The target was an antibiotic biosynthesis monooxygenase from Gemmatimonadota, possibly a single domain of it: MPRVLTAVRVTVGPAQETEWLATVHALAARLVSRGMHLWVFRARDEAGAFLEFTEGKDDAQHRRHGPADAEEAGLERRLLELAHYPTTSVPVWEEVPTPSPEARS

The starting design was a 77-residue minibinder: MREEILAKVDELFAPYEDLSPEIARNKREAREIVERSGDPVEELLRFLKTIDVKYEAQKAVYRLISFVEEKEAEARR

Here is the predicted structure of the unmutated complex.
């Protein structure tokens, strides 16, 4: 089953960056317990620009992605308050699998 | 079935509906389809798959589509 992800470009002001990153990492830690991943990558040539990835092991898990409780909903809301996210929905991407050595045998 | 779908609409939009009037309107539109339509599954899925929701609510839309499709599959058995 191919992995599925959403990838968004986010911009964060310098005054908000520390808190935004801490909030992302707190939410990411909670998602790991459910087998999902939230990663951020910093743009090397543009201050305050990041790519944020939310990944599930397959389409079914990714389609069910969302806050599990009020604490996660609060973290998600705080991310939206601290940074500039897209205004409309974004595409979902599907992994093109790398052939496994076992599958090639 | 209608009652289960209405409850799921309310559940999935709850984290987002106070973030913007557009999201609240999307929730109301979804509820109206479920309450009023002669074919709520088909009409709700068409609505959810064609609307351009605010990014904040994208997850609620995907989760609702998944739930409704599961209910449709169950009904065909």
């Amino acid at each position: 089953m191919p992995r599925v992800l959403t990838a968004v470009r986010v911009t964060v002001g310098p005054a908000q960056e520390t808190e935004w990153l801490a909030t992302v990492h707190a939410l990411a830690a909670r998602l790991v317990s459910r087998g999902m991943h939230l990663w951020v990558f910093r743009a090397r040539d543009e201050a305050g620009a990041f790519l944020e990835f939310t990944e599930g092991k397959d389409d079914a898990q990714h389609r069910r992605h969302g806050p599990a409780d009020a604490e996660e909903a609060g973290l998600e809301r705080r991310l939206l308050e601290l940074a500039h996210y897209p205004t409309t929905s974004v595409p979902v991407w599907e992994e093109v699998p790398t052939p496994s050595p076992e599958a090639r045998s | 079935m209608r009652e289960e779908i209405l409850a799921k609409v309310d559940e999935l939009f709850a984290p987002y509906e106070d973030l913007s009037p557009e999201i609240a309107r999307n929730k109301r539109e979804a509820r109206e389809i479920v309450e009023r339509s002669g074919d709520p599954v088909e009409e709700l899925l068409r609505f959810l798959k064609t609307i351009d929701v605010k990014y904040e609510a994208q997850k609620a839309v995907y989760r609702l589509i998944s739930f409704v499709e599961e209910k449709e599959a169950e009904a065909r058995r």

The site combined a helical face of the target (Ala73, Glu76, Arg77, Leu80), a stretch around its Arg63 and Arg64, and a loop running from Tyr85 to Val92. Binder residues 15 to 18 met the helical face, while binder Val53 paired its backbone with target Ser89. The binder's fourth helix crossed the site, setting Tyr55 against target Val8, Tyr85 and Val90. All structures and binding effects described here were computed, not measured.

As a result of p.Asp52Asn/p.Val53Leu/p.Glu56Phe, predicted affinity decreased. In the parent sequence, the best design so far, Asp52 had grazed target Thr88 and Ser89, Val53 had bonded to Ser89, and Glu56 had rested on target Leu80. The candidate had no reliable pose, so its contacts could not explain the decline.

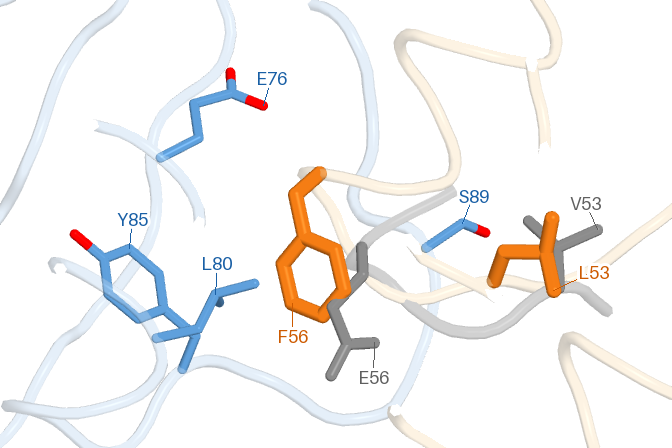
The binder swaps p.Val53Leu/p.Glu56Phe near target Glu76, Leu80, Tyr85 and Ser89, with old side chains gray, new ones orange and target residues blue. Throughout, dashed lines are the polar contacts of just the one model drawn; the text goes by what most predictions agree on, which may be fewer bonds.

For the p.Arg63Glu/p.Ile65Pro candidate, binding probably deteriorated sharply, and its placement was uncertain. Binder Arg63 had packed against target Arg64 and Gly66, whereas binder Ile65 had scarcely reached the target. Proline lacks the amide hydrogen that a helix needs and may have distorted the fourth helix, though the charge reversal could also have mattered.

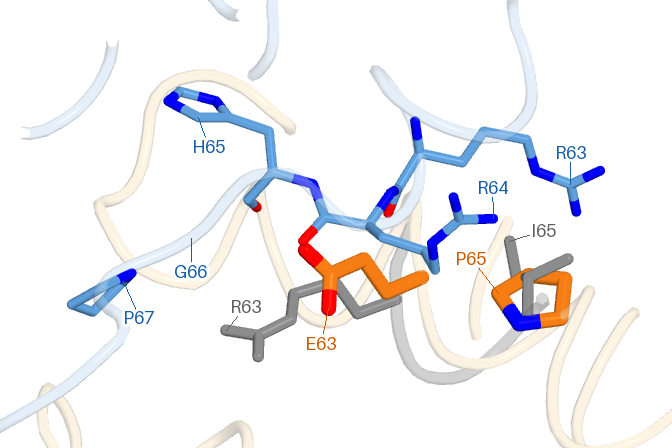
The swaps p.Arg63Glu/p.Ile65Pro, laid onto the earlier pose beside target residues Arg63 to Pro67.

The modelled grip of p.Val53Leu/p.Lys54Ser/p.Glu56Phe was tighter than before, and it became the parent sequence. Binder Phe56 reached target Glu76 and Tyr85 as well as Leu80, a largely nonpolar patch that plausibly suited a ring better than a carboxylate. Leu53 added a hydrogen bond to target Ser89, and Ser54 settled against target Thr87, which lysine had only brushed. Two of these swaps had also appeared in the first candidate, so their effect evidently depended on their neighbours.

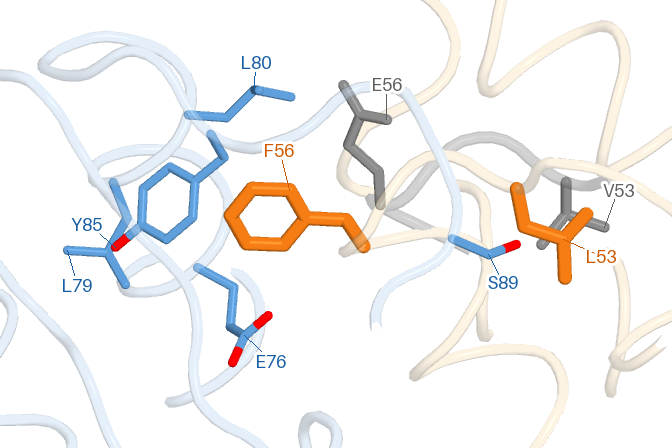
The swaps p.Val53Leu/p.Glu56Phe with target Glu76, Leu79, Leu80, Tyr85 and Ser89.

In silico, p.Leu48Phe/p.Ile51Thr left affinity about the same, and the parent sequence stayed. Binder Leu48 had been marginal to the interface, and phenylalanine found no lasting partner. Thr51 kept isoleucine's hydrogen bond to target Ser89, as befitted a bond made through the backbone.

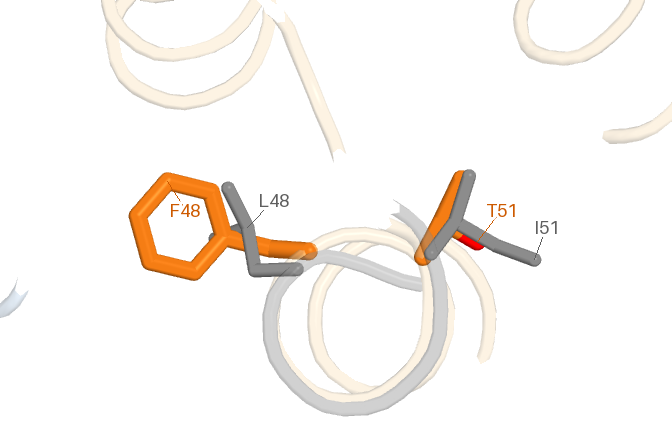
The swaps p.Leu48Phe/p.Ile51Thr, with no target residue near enough to be drawn.

Once p.Asp52Asn/p.Ser66Ala/p.Lys71Leu was considered, binding was expected to fall far below that of the parent sequence. Binder Asp52 had leaned on target Thr88, Ser66 had touched the target only lightly, and Lys71 had made no stable contact. No trustworthy pose emerged, and these modest contacts did not account for so large a loss.

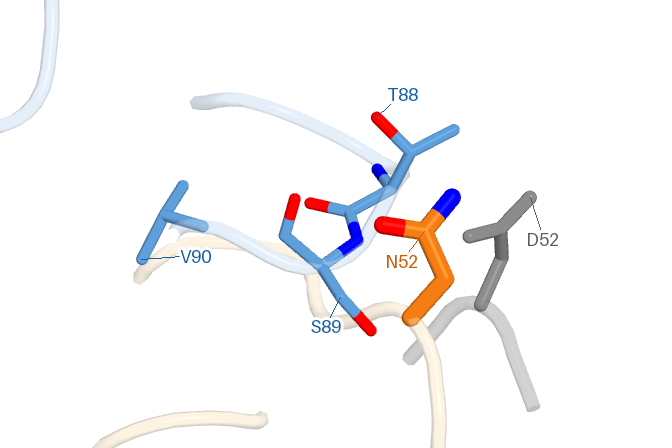
The swap p.Asp52Asn, laid onto the earlier pose near target Thr88, Ser89 and Val90.

With p.Leu45Val/p.Leu53Val, predicted affinity dropped steeply and the pose became uncertain. Binder Leu45 had only skimmed target Arg63, while Leu53 had bonded to target Ser89. Valine at 53 had supported backbone pairing in the starting design, so the cause was unclear. Valine's poor fit in helices may have counted at position 45.

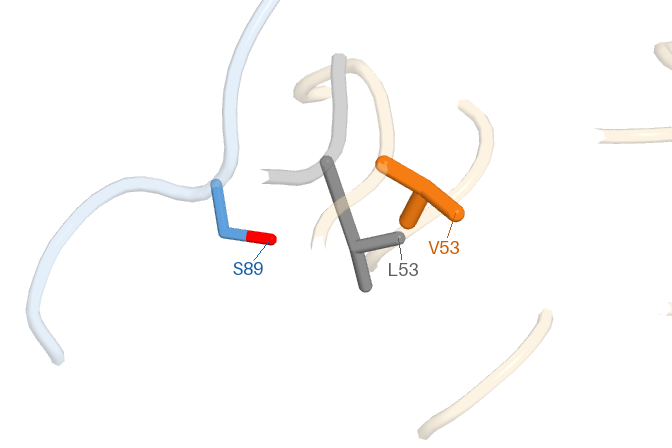
The swap p.Leu53Val beside target Ser89.

For p.Leu19Ile/p.Asp52Asn, binding probably improved greatly, and both swaps were carried forward. Binder Ile19 packed against target Arg77, Leu80 and Glu81, as leucine had, while Asn52 left target Thr88 and barely reached Thr87. Binder Thr50 gained a hydrogen bond to target Ser89, but Ile51 and Leu53 each lost one. Isoleucine's branching may have fitted the helical face better, although the contacts did not explain the size of the gain. Asn52, present in two earlier losses, was not harmful in every setting.

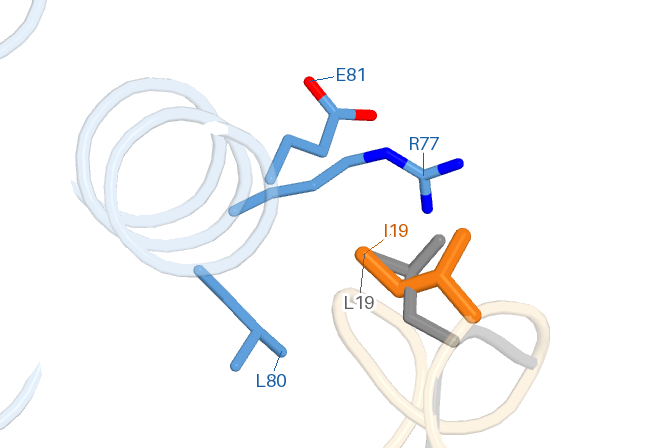
The swap p.Leu19Ile against target Arg77, Leu80 and Glu81.

The predicted grip of p.Gln58Met/p.Tyr62Met was much looser than before. Binder Gln58 had hydrogen-bonded to the backbone of target Val90; methionine still packed there but had no amide to offer. At binder position 62, replacing the ring exchanged contact with target Val92 for His62. Either loss could have weakened the hold on the target's loop.

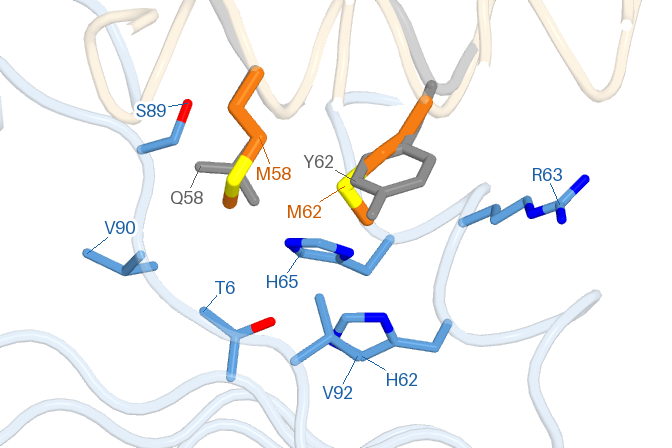
The swaps p.Gln58Met/p.Tyr62Met among target His62, Arg63, Ser89, Val90 and Val92.

In silico, p.Tyr16Arg/p.Asn52Gln/p.Arg63Lys lowered affinity markedly and left no dependable pose. Binder Tyr16 had hydrogen-bonded to target Glu76 and packed on Arg77 and Leu80, while Asn52 had been peripheral. Binder Arg63, despite positive charges nearby, had bonded to the target backbone at Arg64, Gly66 and Pro67. Lysine keeps the charge but lacks arginine's broad array of hydrogen-bond donors, which may have mattered alongside the loss of the tyrosine ring.

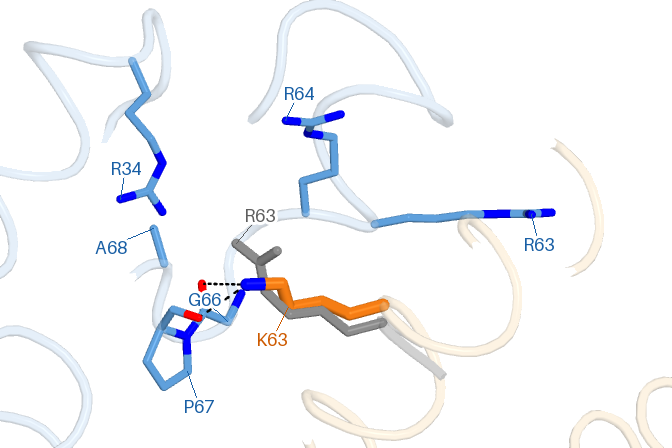
The swap p.Arg63Lys near target Arg34, Arg63, Arg64, Gly66 and Pro67.

With p.Ile19Lys/p.Asn52Glu, binding was expected to decrease greatly relative to the parent sequence. Binder Lys19 gave up isoleucine's packing and put a positive charge near target Arg77, while Glu52 merely grazed target Ser89. Repulsion in place of a nonpolar contact was a likely contributor.

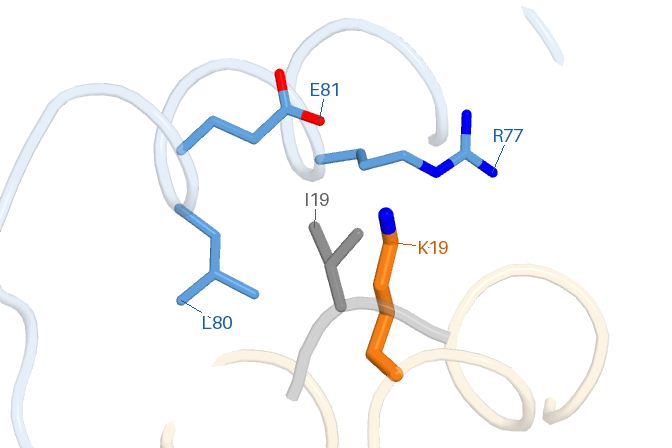
The swap p.Ile19Lys facing target Arg77, Leu80 and Glu81.

As a result of p.Ile19Gln/p.Lys49Leu, computed affinity fell heavily, and the candidate could not be placed with confidence. Binder Lys49 had hardly met target Ser89, so suspicion fell on position 19. Glutamine is uncharged but polar, and was perhaps a poor substitute for isoleucine against target Leu80.

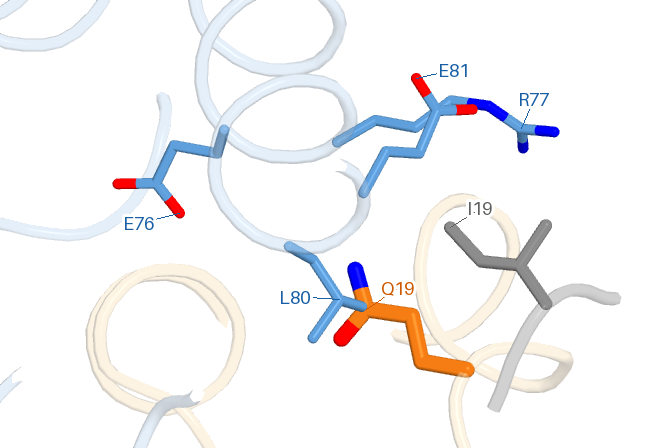
The swap p.Ile19Gln, laid onto the earlier pose by target Glu76, Arg77, Leu80 and Glu81.

For p.Ile51Arg/p.Glu70Asp, binding probably improved, and this candidate became the parent sequence. Binder Ile51 had rested on target Thr88; Arg51 instead packed on Ser89 and paired with its backbone. Binder Asp70 formed a salt bridge with target Arg64, where the longer glutamate had held no steady contact. Both ends of the interface thus gained a polar link, and either might have supplied the benefit.

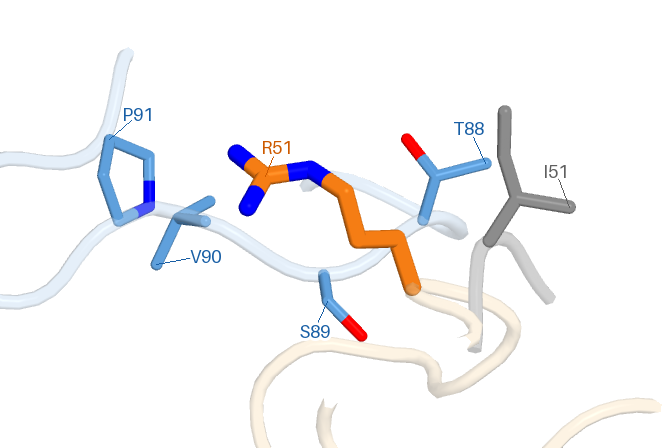
The swap p.Ile51Arg along target Thr88, Ser89, Val90 and Pro91.

The modelled grip of p.Pro15Ser/p.Lys59Leu was far looser than before. Binder Ser15 retained proline's contacts with target Ala73 and Arg77, though it may have made the loop more flexible. Leu59 still packed on target His65 but could not replace lysine's salt bridge to Glu76, the clearest chemical loss. Binder Arg51 also lost its backbone pairing.

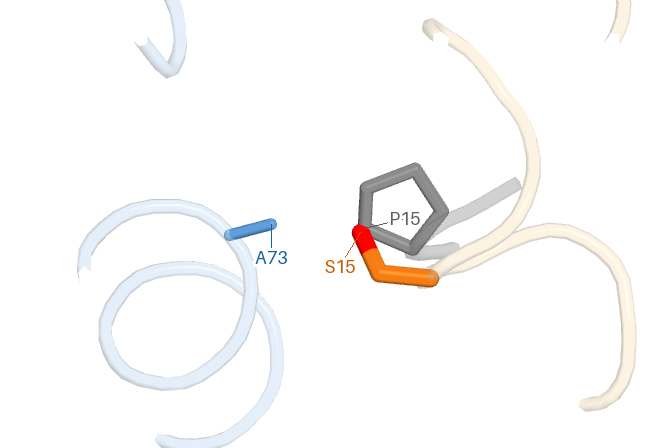
The swap p.Pro15Ser beside target Ala73.

In silico, p.Arg51Tyr/p.Gln58Phe reduced affinity severely. Binder Tyr51 lost hold of target Ser89, and Leu53's bonds to that residue vanished too. Phe58 packed on target Thr6, Val90 and Val92 but, like methionine, forfeited the hydrogen bond to Val90. Added nonpolar contact apparently did not repay the lost polar links.

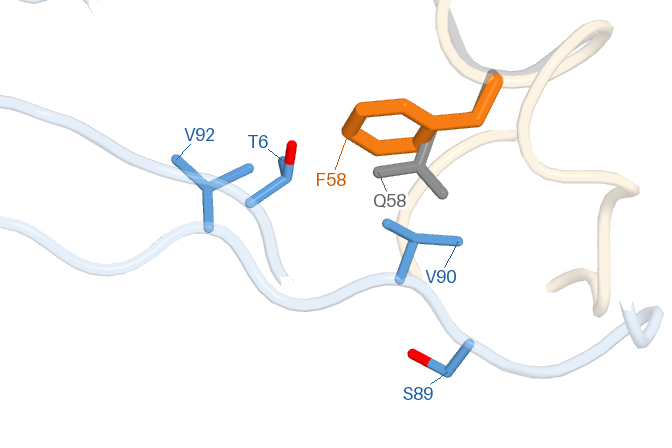
The swap p.Gln58Phe among target Thr6, Ser89, Val90 and Val92.

Once p.Leu45Phe/p.Ser66Ala was considered, binding was expected to stay roughly level, and the parent sequence was kept. Binder Phe45 just reached target Arg63, where leucine had made no steady contact. Ala66 packed on target Arg64 as serine had, suggesting that the hydroxyl was dispensable.

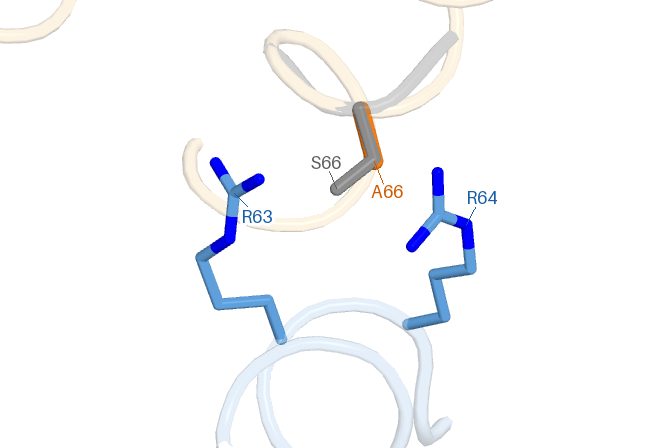
The swap p.Ser66Ala near target Arg63 and Arg64.

With p.Ile19Met/p.Leu53Phe/p.Phe56Met, predicted affinity decreased sharply. Binder Met19 lost contact with target Glu81, and Arg51 lost its packing and backbone pairing with target Ser89, though it retained a hydrogen bond there. Phe53 and Met56 kept their predecessors' partners. Flexible methionines may have filled the surface less snugly, but the contacts explained the loss only partly.

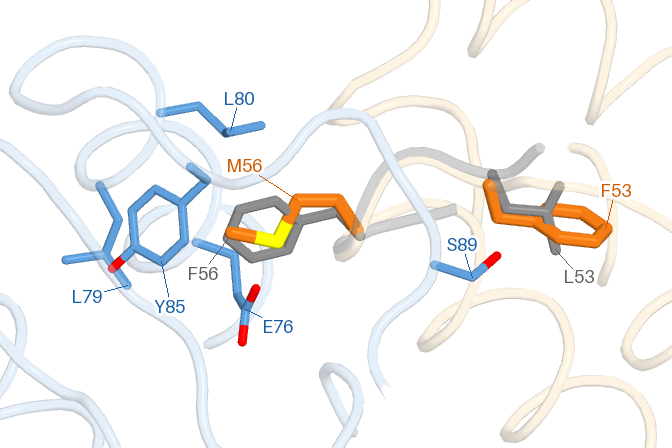
The swaps p.Leu53Phe/p.Phe56Met with target Glu76, Leu79, Leu80, Tyr85 and Ser89.

The best design overall carried p.Leu19Ile/p.Ile51Arg/p.Asp52Asn/p.Val53Leu/p.Lys54Ser/p.Glu56Phe/p.Glu70Asp. It had a confidently modelled interface and was predicted to bind far better than the starting design: MREEILAKVDELFAPYEDISPEIARNKREAREIVERSGDPVEELLRFLKTRNLSYFAQKAVYRLISFVEDKEAEARR

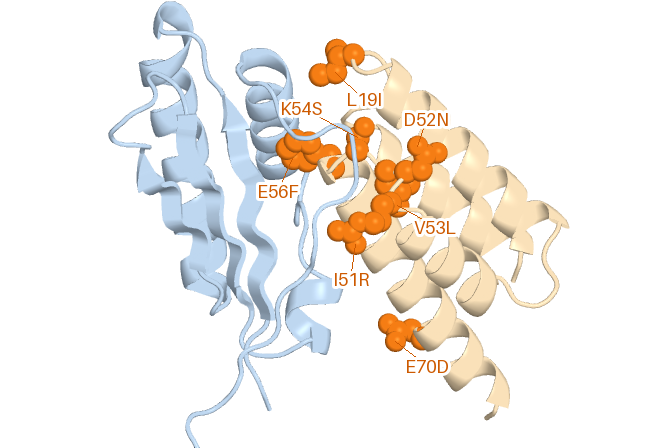
The final complex, with the target pale blue, the binder pale orange and side chains that differ from the start as orange spheres.

Because swaps always came in groups, the preferences of single positions remained inferences. The predictions favored nonpolar cover around target Leu80, supplied by binder Ile19, Phe56 and Tyr16. Along the target's Tyr85 to Val92 loop, they favored backbone pairing from binder Arg51 and Leu53, a small residue at 54, rings at 55 (never varied) and 62, and a hydrogen-bonding glutamine at 58. Polar anchors completed the interface: binder Lys59 against target Glu76, binder Arg63 along the target backbone near Pro67, and acidic binder residues 69 and 70 against target Arg63 and Arg64. Binder positions 48 and 66 tolerated the swaps tried, while 52 depended on context. The predictions argued against polar or flexible side chains at 19, proline within the fourth helix, and trading the polar partners at 58 and 59 for hydrophobic bulk.